Engineer: What surface does this minibinder cover on its target, an antibiotic biosynthesis protein from an unclassified Streptomyces?

The target sequence: MRTDGVTADRLGLRLCDDLSFDAWHSVGHRIIDVSESSAWWIGDWIIFGQQCYRTRYRDAIAGTQLDYQTLRNYAWVARKFDIARRRAELTFQHHMEVAALPPVEQDHWLDFAIKFGWSRNELRKQIKAAGESPEGTESQPDPEAYQLRLVLSQDRIRRWRAAARRQNLDLADWIANAVDKAAS

The starting binder: SPASAFDLMTTEELRAFRIALGFPPDGPNPPIDDDPNELNHDRMQRLLSEEAYERWLRTIAEEELGIEYVP

Modelled complex:
Amino acid sequence: MRTDGVTADRLGLRLCDDLSFDAWHSVGHRIIDVSESSAWWIGDWIIFGQQCYRTRYRDAIAGTQLDYQTLRNYAWVARKFDIARRRAELTFQHHMEVAALPPVEQDHWLDFAIKFGWSRNELRKQIKAAGESPEGTESQPDPEAYQLRLVLSQDRIRRWRAAARRQNLDLADWIANAVDKAAS
Amino acid sequence: SPASAFDLMTTEELRAFRIALGFPPDGPNPPIDDDPNELNHDRMQRLLSEEAYERWLRTIAEEELGIEYVP
Repeated sequence: MRTDGVTADRLGLRLCDDLSFDAWHSVGHRIIDVSESSAWWIGDWIIFGQQCYRTRYRDAIAGTQLDYQTLRNYAWVARKFDIARRRAELTFQHHMEVAALPPVEQDHWLDFAIKFGWSRNELRKQIKAAGESPEGTESQPDPEAYQLRLVLSQDRIRRWRAAARRQNLDLADWIANAVDKAAS
Repeated sequence: SPASAFDLMTTEELRAFRIALGFPPDGPNPPIDDDPNELNHDRMQRLLSEEAYERWLRTIAEEELGIEYVP
């Protein structure tokens, strides 16, 4: 059971221009029914169907195990990122976190997430923090507490984590101990 | 109250955890907080080594979907 004219990689799905509706329909249902399928592959499949089959694609996606809104969300994210702009180092959900932003901001946040090894949850937290705390003005949330935010290169993070492991400390504890020693 | 499970684990516990999941023992720490809304595909990308992830994708594409995989 093979479908010619469809290729996959870690960044997306490519479909040939003359792919028949029946081949497109059959492969898409297989992709959606396999729970391990990439959201990039599902999104790219939907975009192709919308472009090549107009209204027929809507009936083809009916009755899949994913609801219509989920399929639309995957297509929306995939449409925001041409394959050349998708970061192989990051997950689909990293891209989803920035999909509503302008392209320049998308690229900046994704590049930061790669540089600092952020999970998608960390990326989301950083975007929220930037939108609520304008650059150039700092306020302490509590006089008895102080938050310190560090922007570290991947090389520095790796070196500091390695040092923390040598001392049997997690990274946060290692940083605190190092600063305490310097302050004594 | 603890900040995250990562903050509560020693370096040796994290090493053992990575080994149990099939990761390099001295490699980057995986995110410890699993999001119940994390997509399965994204979780596999996060947990597997780069080579294992490519092999996993190839297996899905070629064996389960019947389409060509291009690395």

Analyst: It spans the target's N-terminal strand, a hydrophobic patch around Trp41, and the region from Thr91 to Gln93. Every structure and every shift in binding described here is computed, not measured.

Engineer: The first variant changes the binder's Asp33 to Arg, Asn37 to Asp and Asn40 to Pro. What happens?

Analyst: It is predicted to strengthen binding and becomes the template. Loop residue Arg33 reaches the target's Leu169, Asp37 keeps the backbone hydrogen bond to target Gln93, and Pro40, like the asparagine, only grazes the target. The binder's first helix also gains contact with target Arg166 and Gln167. No single change can take the credit.

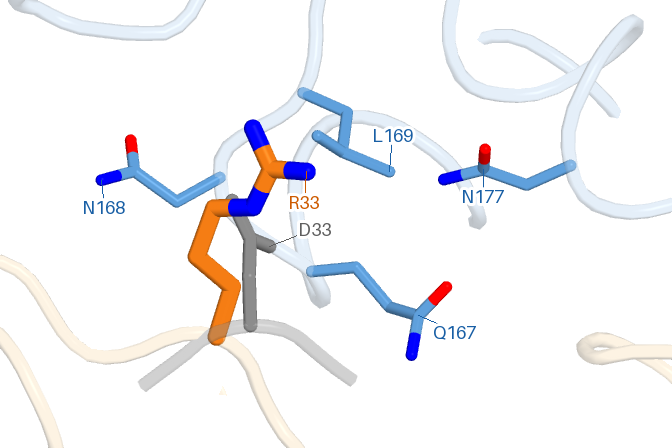
Asp33 to Arg near target Gln167 and Leu169, with the old side chain gray, the new one orange and target residues blue. Throughout, dashed lines are the polar contacts of just the one model drawn; a bond that most other predictions lack is treated as absent in the text.

Engineer: What about Leu57 to Tyr, in the binder's third helix?

Analyst: That is predicted to weaken binding. Tyrosine keeps leucine's contacts with target Arg10 and Trp41 and adds Ser38, but the binder's His41 and Asp42 each lose a hydrogen bond. The larger ring may nudge the second helix out of position.

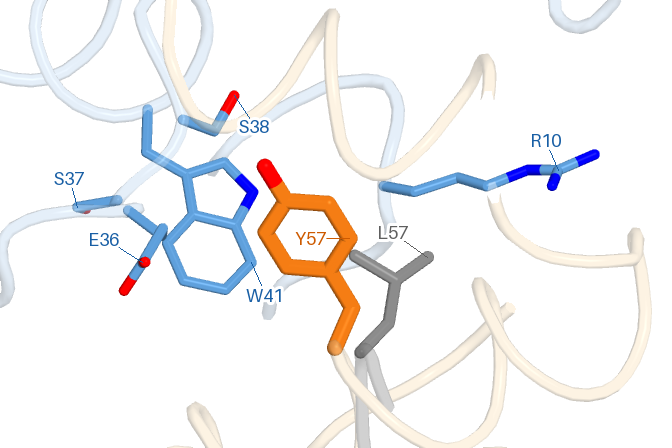
Leu57 to Tyr beside target Arg10, Ser38 and Trp41.

Engineer: And Leu21 to Ala, Leu48 to Ala and Glu68 to Arg together?

Analyst: This variant is far less likely to bind, by the model. In the template, Leu21 rests against target Ala163 and Gln167, Leu48 brushes Arg166, and Glu68 pairs its backbone with the target's strand. The variant cannot be placed reliably. Trimming two leucines could loosen the binder's fold, though the changes are not separated.

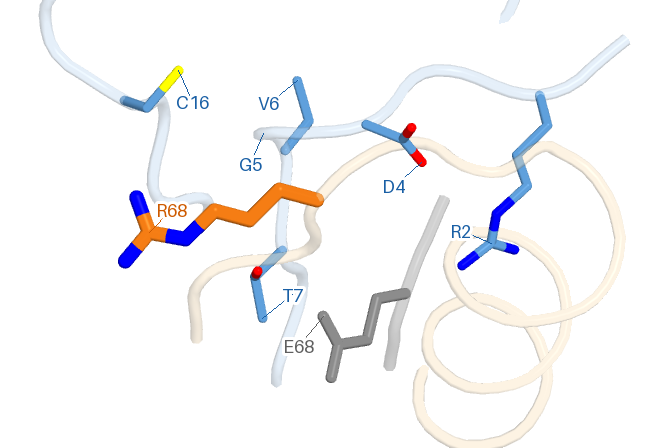
Glu68 to Arg near target Val6 and Thr7.

Engineer: Suppose the binder's loop takes Phe23 to Tyr.

Analyst: It is predicted to be tolerated, with binding about level. Phenylalanine lies against target Lys181, whereas tyrosine finds no lasting partner. The binder shifts and loses contacts with target Arg166, Gln167 and Leu169, so the contacts do not explain the even result. The template keeps Phe23.

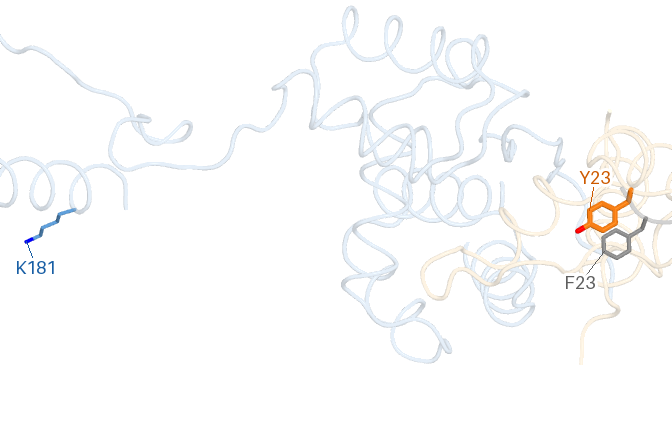
Phe23 to Tyr with target Lys181.

Engineer: How do Pro31 to Val, Arg33 to Glu and Glu54 to Lys fare?

Analyst: They are predicted to diminish binding sharply. Glu54 forms a salt bridge with target Arg10, and lysine puts a positive charge there instead, a plausible source of repulsion. The binder also shifts: Glu33 leaves target Leu169, and position 31 trades a faint contact with Gln167 for one with Arg149. Any of these may contribute.

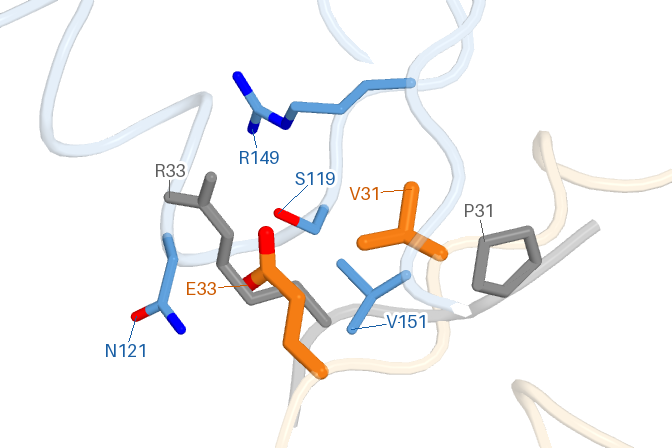
Arg33 to Glu and Pro31 to Val near target Ser119, Asn121 and Arg149.

Engineer: What does Ser49 to Ala do?

Analyst: The model makes it much less likely to bind. Ser49 only skims target Arg166, and the alanine variant has no dependable placement, so contacts give little explanation. Serine sits just before the binder's third helix, where its hydroxyl might cap the helix.

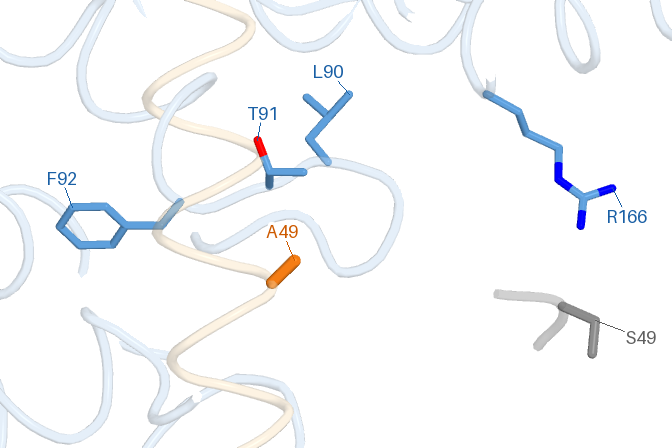
Ser49 to Ala near target Thr91 and Arg166.

Engineer: Next come Glu38 to Lys, Leu47 to Ile and Gly66 to Asn.

Analyst: The combination is predicted to be severely damaging. Glu38 lies at the edge of target Gln93 and Arg120, Leu47 at the edge of Arg166, and Gly66 makes a backbone hydrogen bond with Thr3. No trustworthy complex emerges. Lysine near an arginine, a branched residue in a helix, or lost glycine flexibility could each matter.

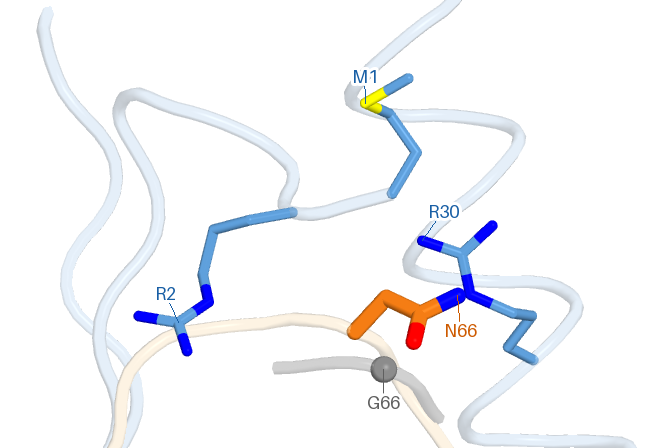
Gly66 to Asn near target Met1, Arg2 and Arg30.

Engineer: And Leu39 to Asn, His41 to Phe and Gln45 to Arg?

Analyst: These are predicted to weaken binding greatly. The binder's Leu39 nestles against target Tyr74, Phe92 and Gln93. Its His41 hydrogen-bonds to the backbone of target Glu36 and Ser38, and its Gln45 to that of Ala88 and Leu90. The new arrangement is uncertain, but asparagine is a poor match for an aromatic patch, and phenylalanine's ring cannot replace histidine's hydrogen bonds.

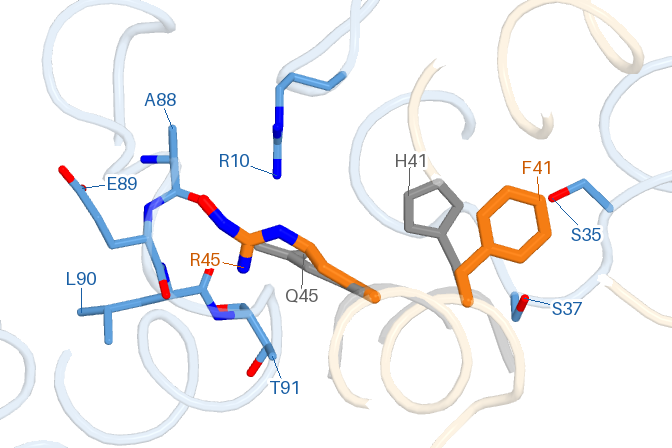
Gln45 to Arg and His41 to Phe near target Ser37, Ala88 and Leu90.

Engineer: Does Glu64 to Val, in the third helix, make a difference?

Analyst: Predicted binding is essentially unchanged, and the template stays. Both side chains merely graze target Val34, which suggests this rim position contributes little whether charged or hydrophobic.

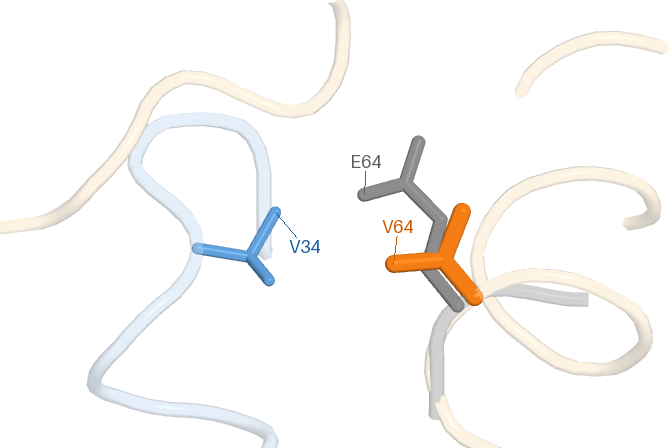
Glu64 to Val beside target Val34.

Engineer: What follows from Arg33 to Gln, Leu57 to Tyr and Leu65 to Tyr?

Analyst: That variant is far less likely to bind, by the model. In the template, Arg33 meets target Leu169, Leu57 meets Arg10 and Trp41, and Leu65 fits among Arg30, Ile31, Val34 and Trp41. The variant's position is unresolved. Two tyrosines may crowd the target's tryptophan, and Tyr57 alone is already unfavorable.

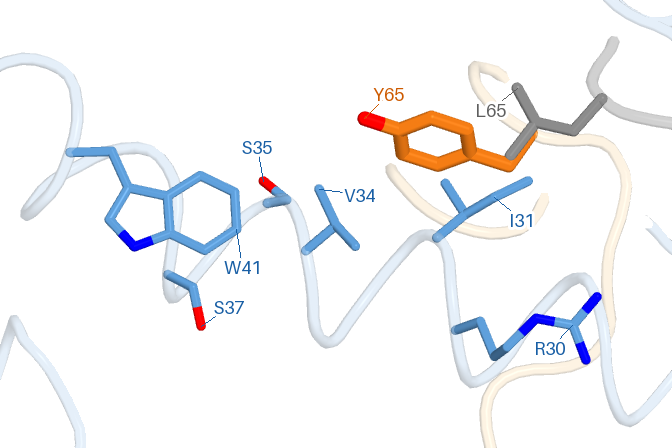
Leu65 to Tyr among target Arg30, Ile31, Val34 and Trp41.

Engineer: How about Ala20 to Ser, in the first helix?

Analyst: It is predicted to boost binding, and Ser20 joins the template. Alanine has only glancing contact with target Ala163 and Trp174, while serine hydrogen-bonds to Arg166. The hydroxyl probably supplies a polar partner with little added bulk, although the binder's Val70 loses contact with target Thr7.

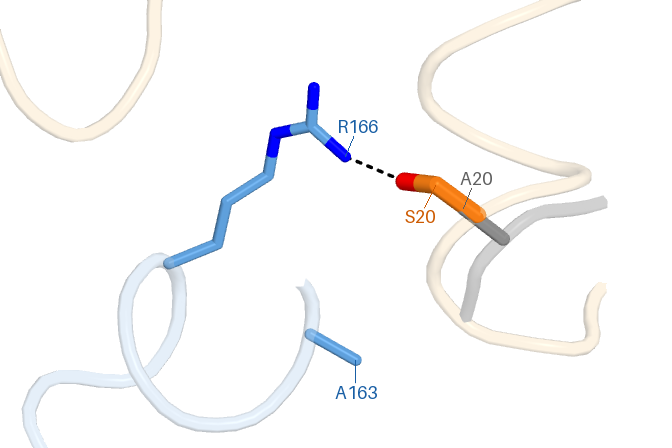
Ala20 to Ser beside target Ala163 and Arg166.

Engineer: And Leu47 to Ala, in the second helix?

Analyst: This one is predicted to diminish binding. Leucine's light touch on target Arg166 disappears, along with contacts from the binder's Phe17, Leu21 and Pro31 to target Arg166, Ala163 and Gln167. Leu47 may brace the part of the binder facing that helix.

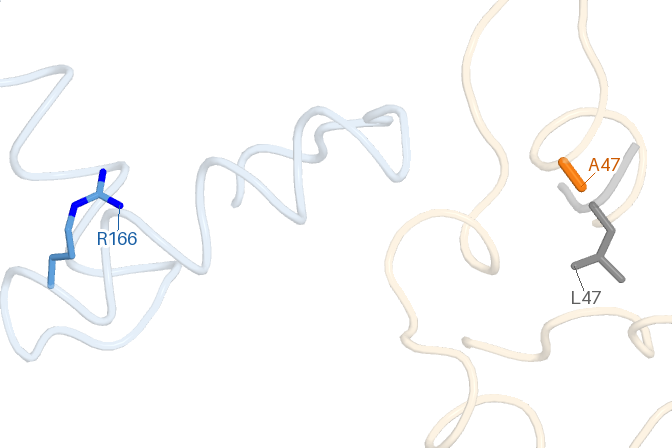
Leu47 to Ala near target Arg166.

Engineer: What about its neighbor, Arg46 to Ile?

Analyst: The change is predicted to be very damaging. Arg46 lies along target Arg165, Arg166 and Asn168 and hydrogen-bonds to the backbone of Arg166. Isoleucine contacts Thr91 instead, and the binder's Ser20 loses its hydrogen bond too. Arginine's reach and polar tip seem to suit this site despite the positive charges nearby.

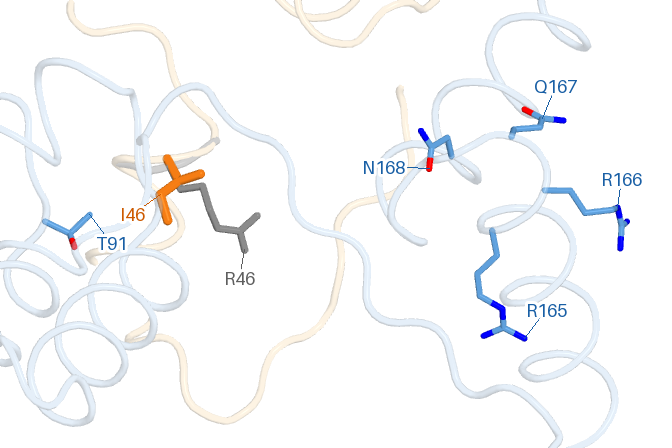
Arg46 to Ile near target Thr91, Arg165, Arg166 and Asn168.

Engineer: Then take Arg46 to Asn with Gly66 to Ala and Glu68 to Arg.

Analyst: Together they are predicted to weaken binding drastically. Asparagine is probably too short to copy Arg46's contacts, while Gly66 and Glu68 make backbone hydrogen bonds to target Thr3 and Ala8 in the template. With no credible placement for the variant, the loss cannot be assigned to either site.

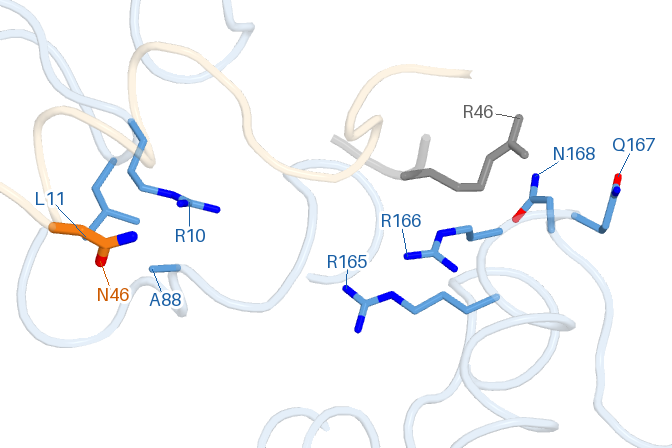
Arg46 to Asn near target Arg165, Arg166 and Asn168.

Engineer: What of Ile32 to Leu, Glu50 to Asp and Ala61 to Glu?

Analyst: By the model, this variant is much less likely to bind. Ile32 brushes target Gln167, Glu50 forms a salt bridge with Arg10, and Ala61 sits close to Ala8 and Trp41. The new contacts are unknown. Aspartate might fall short of the arginine, and glutamate might push a charge into a tight, nonpolar space.

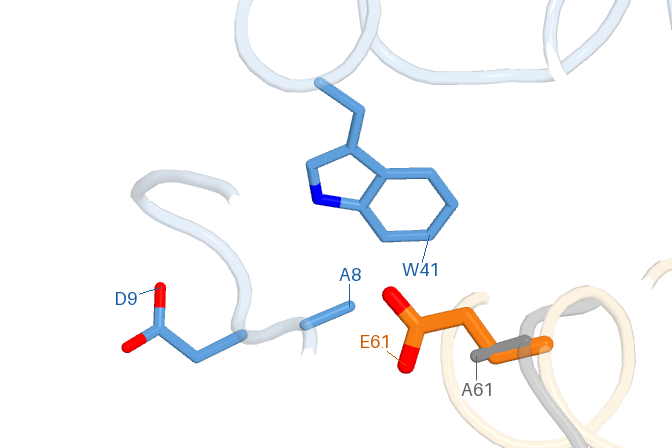
Ala61 to Glu near target Ala8, Asp9 and Trp41.

Engineer: And Ala5 to Val, near the binder's N-terminus?

Analyst: It is predicted to be advantageous and is carried into the template. Neither residue holds a contact with the target. Elsewhere, the binder's Val70 regains target Thr7, while its Leu21 and Pro31 each lose a contact. The interface does not explain the gain, and any effect through the binder's fold is conjecture.

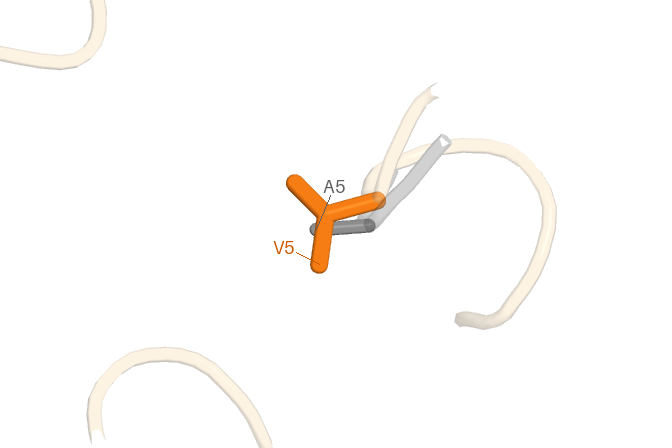
Ala5 to Val, with no target residue close enough to be drawn.

Engineer: How does Arg46 to Thr behave?

Analyst: It is predicted to diminish binding. Threonine only skims target Thr91 and Arg165, giving up arginine's hydrogen bond to the Arg166 backbone. The binder's Arg33 and Asp35 lose hydrogen bonds as well. As with isoleucine, the side chain appears too short.

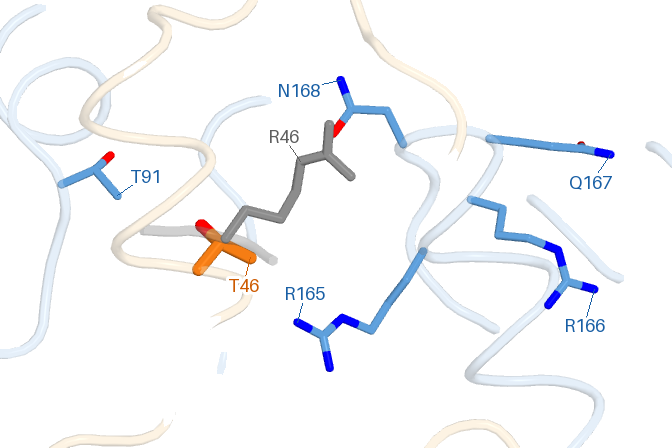
Arg46 to Thr near target Thr91, Arg165 and Arg166.

Engineer: And Phe23 to His, Asp42 to Glu and Gln45 to Glu?

Analyst: The set is predicted to weaken binding. Glu45 gains a salt bridge with target Arg10 but drops glutamine's hydrogen bonds to the Ala88 and Leu90 backbone. Glu42 loses the hydrogen bond to target Thr91, His23 leaves Lys181, and the binder's Asp35 loses its salt bridge with Arg120. The new charge pair apparently cannot offset these losses.

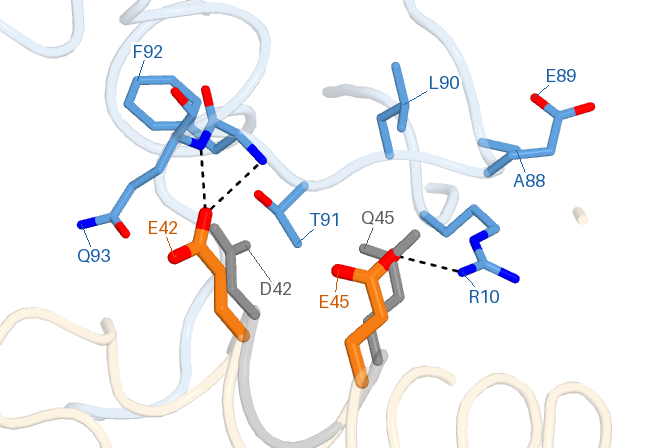
Asp42 to Glu and Gln45 to Glu near target Arg10, Ala88, Thr91 and Gln93.

Engineer: Which design comes out best overall?

Analyst: The one carrying Ala5 to Val, Ala20 to Ser, Asp33 to Arg, Asn37 to Asp and Asn40 to Pro. By the model, it is far more likely to bind than the start, with a confidently predicted interface.

Its sequence: SPASVFDLMTTEELRAFRISLGFPPDGPNPPIRDDPDELPHDRMQRLLSEEAYERWLRTIAEEELGIEYVP

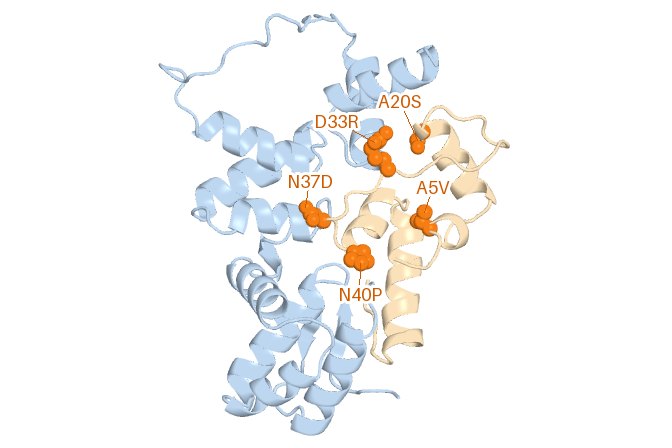
The final complex, with the target pale blue, the binder pale orange and the changed side chains as orange spheres.

Engineer: So what does this target want from a binder?

Analyst: Around the target's Arg166, the predictions favor a long hydrogen-bond donor at binder position 46, a small hydroxyl at 20, and a supporting leucine at 47. They also favor serine at 49 and valine at 5, for reasons the contacts leave open, and leucine over tyrosine at 57, beside target Trp41.

Other preferences rest on contacts and combined changes, so they are less certain. The modelled interface uses binder Leu39 and Leu65 on hydrophobic patches, Glu50 and Glu54 against target Arg10, and Asp35 against Arg120. The binder's His41, Asp42 and Gln45 hydrogen-bond to the target's backbone, and its tail pairs with the N-terminal strand. The predictions favor avoiding short side chains at binder position 46, extra bulk near target Trp41, and positive charge facing target Arg10.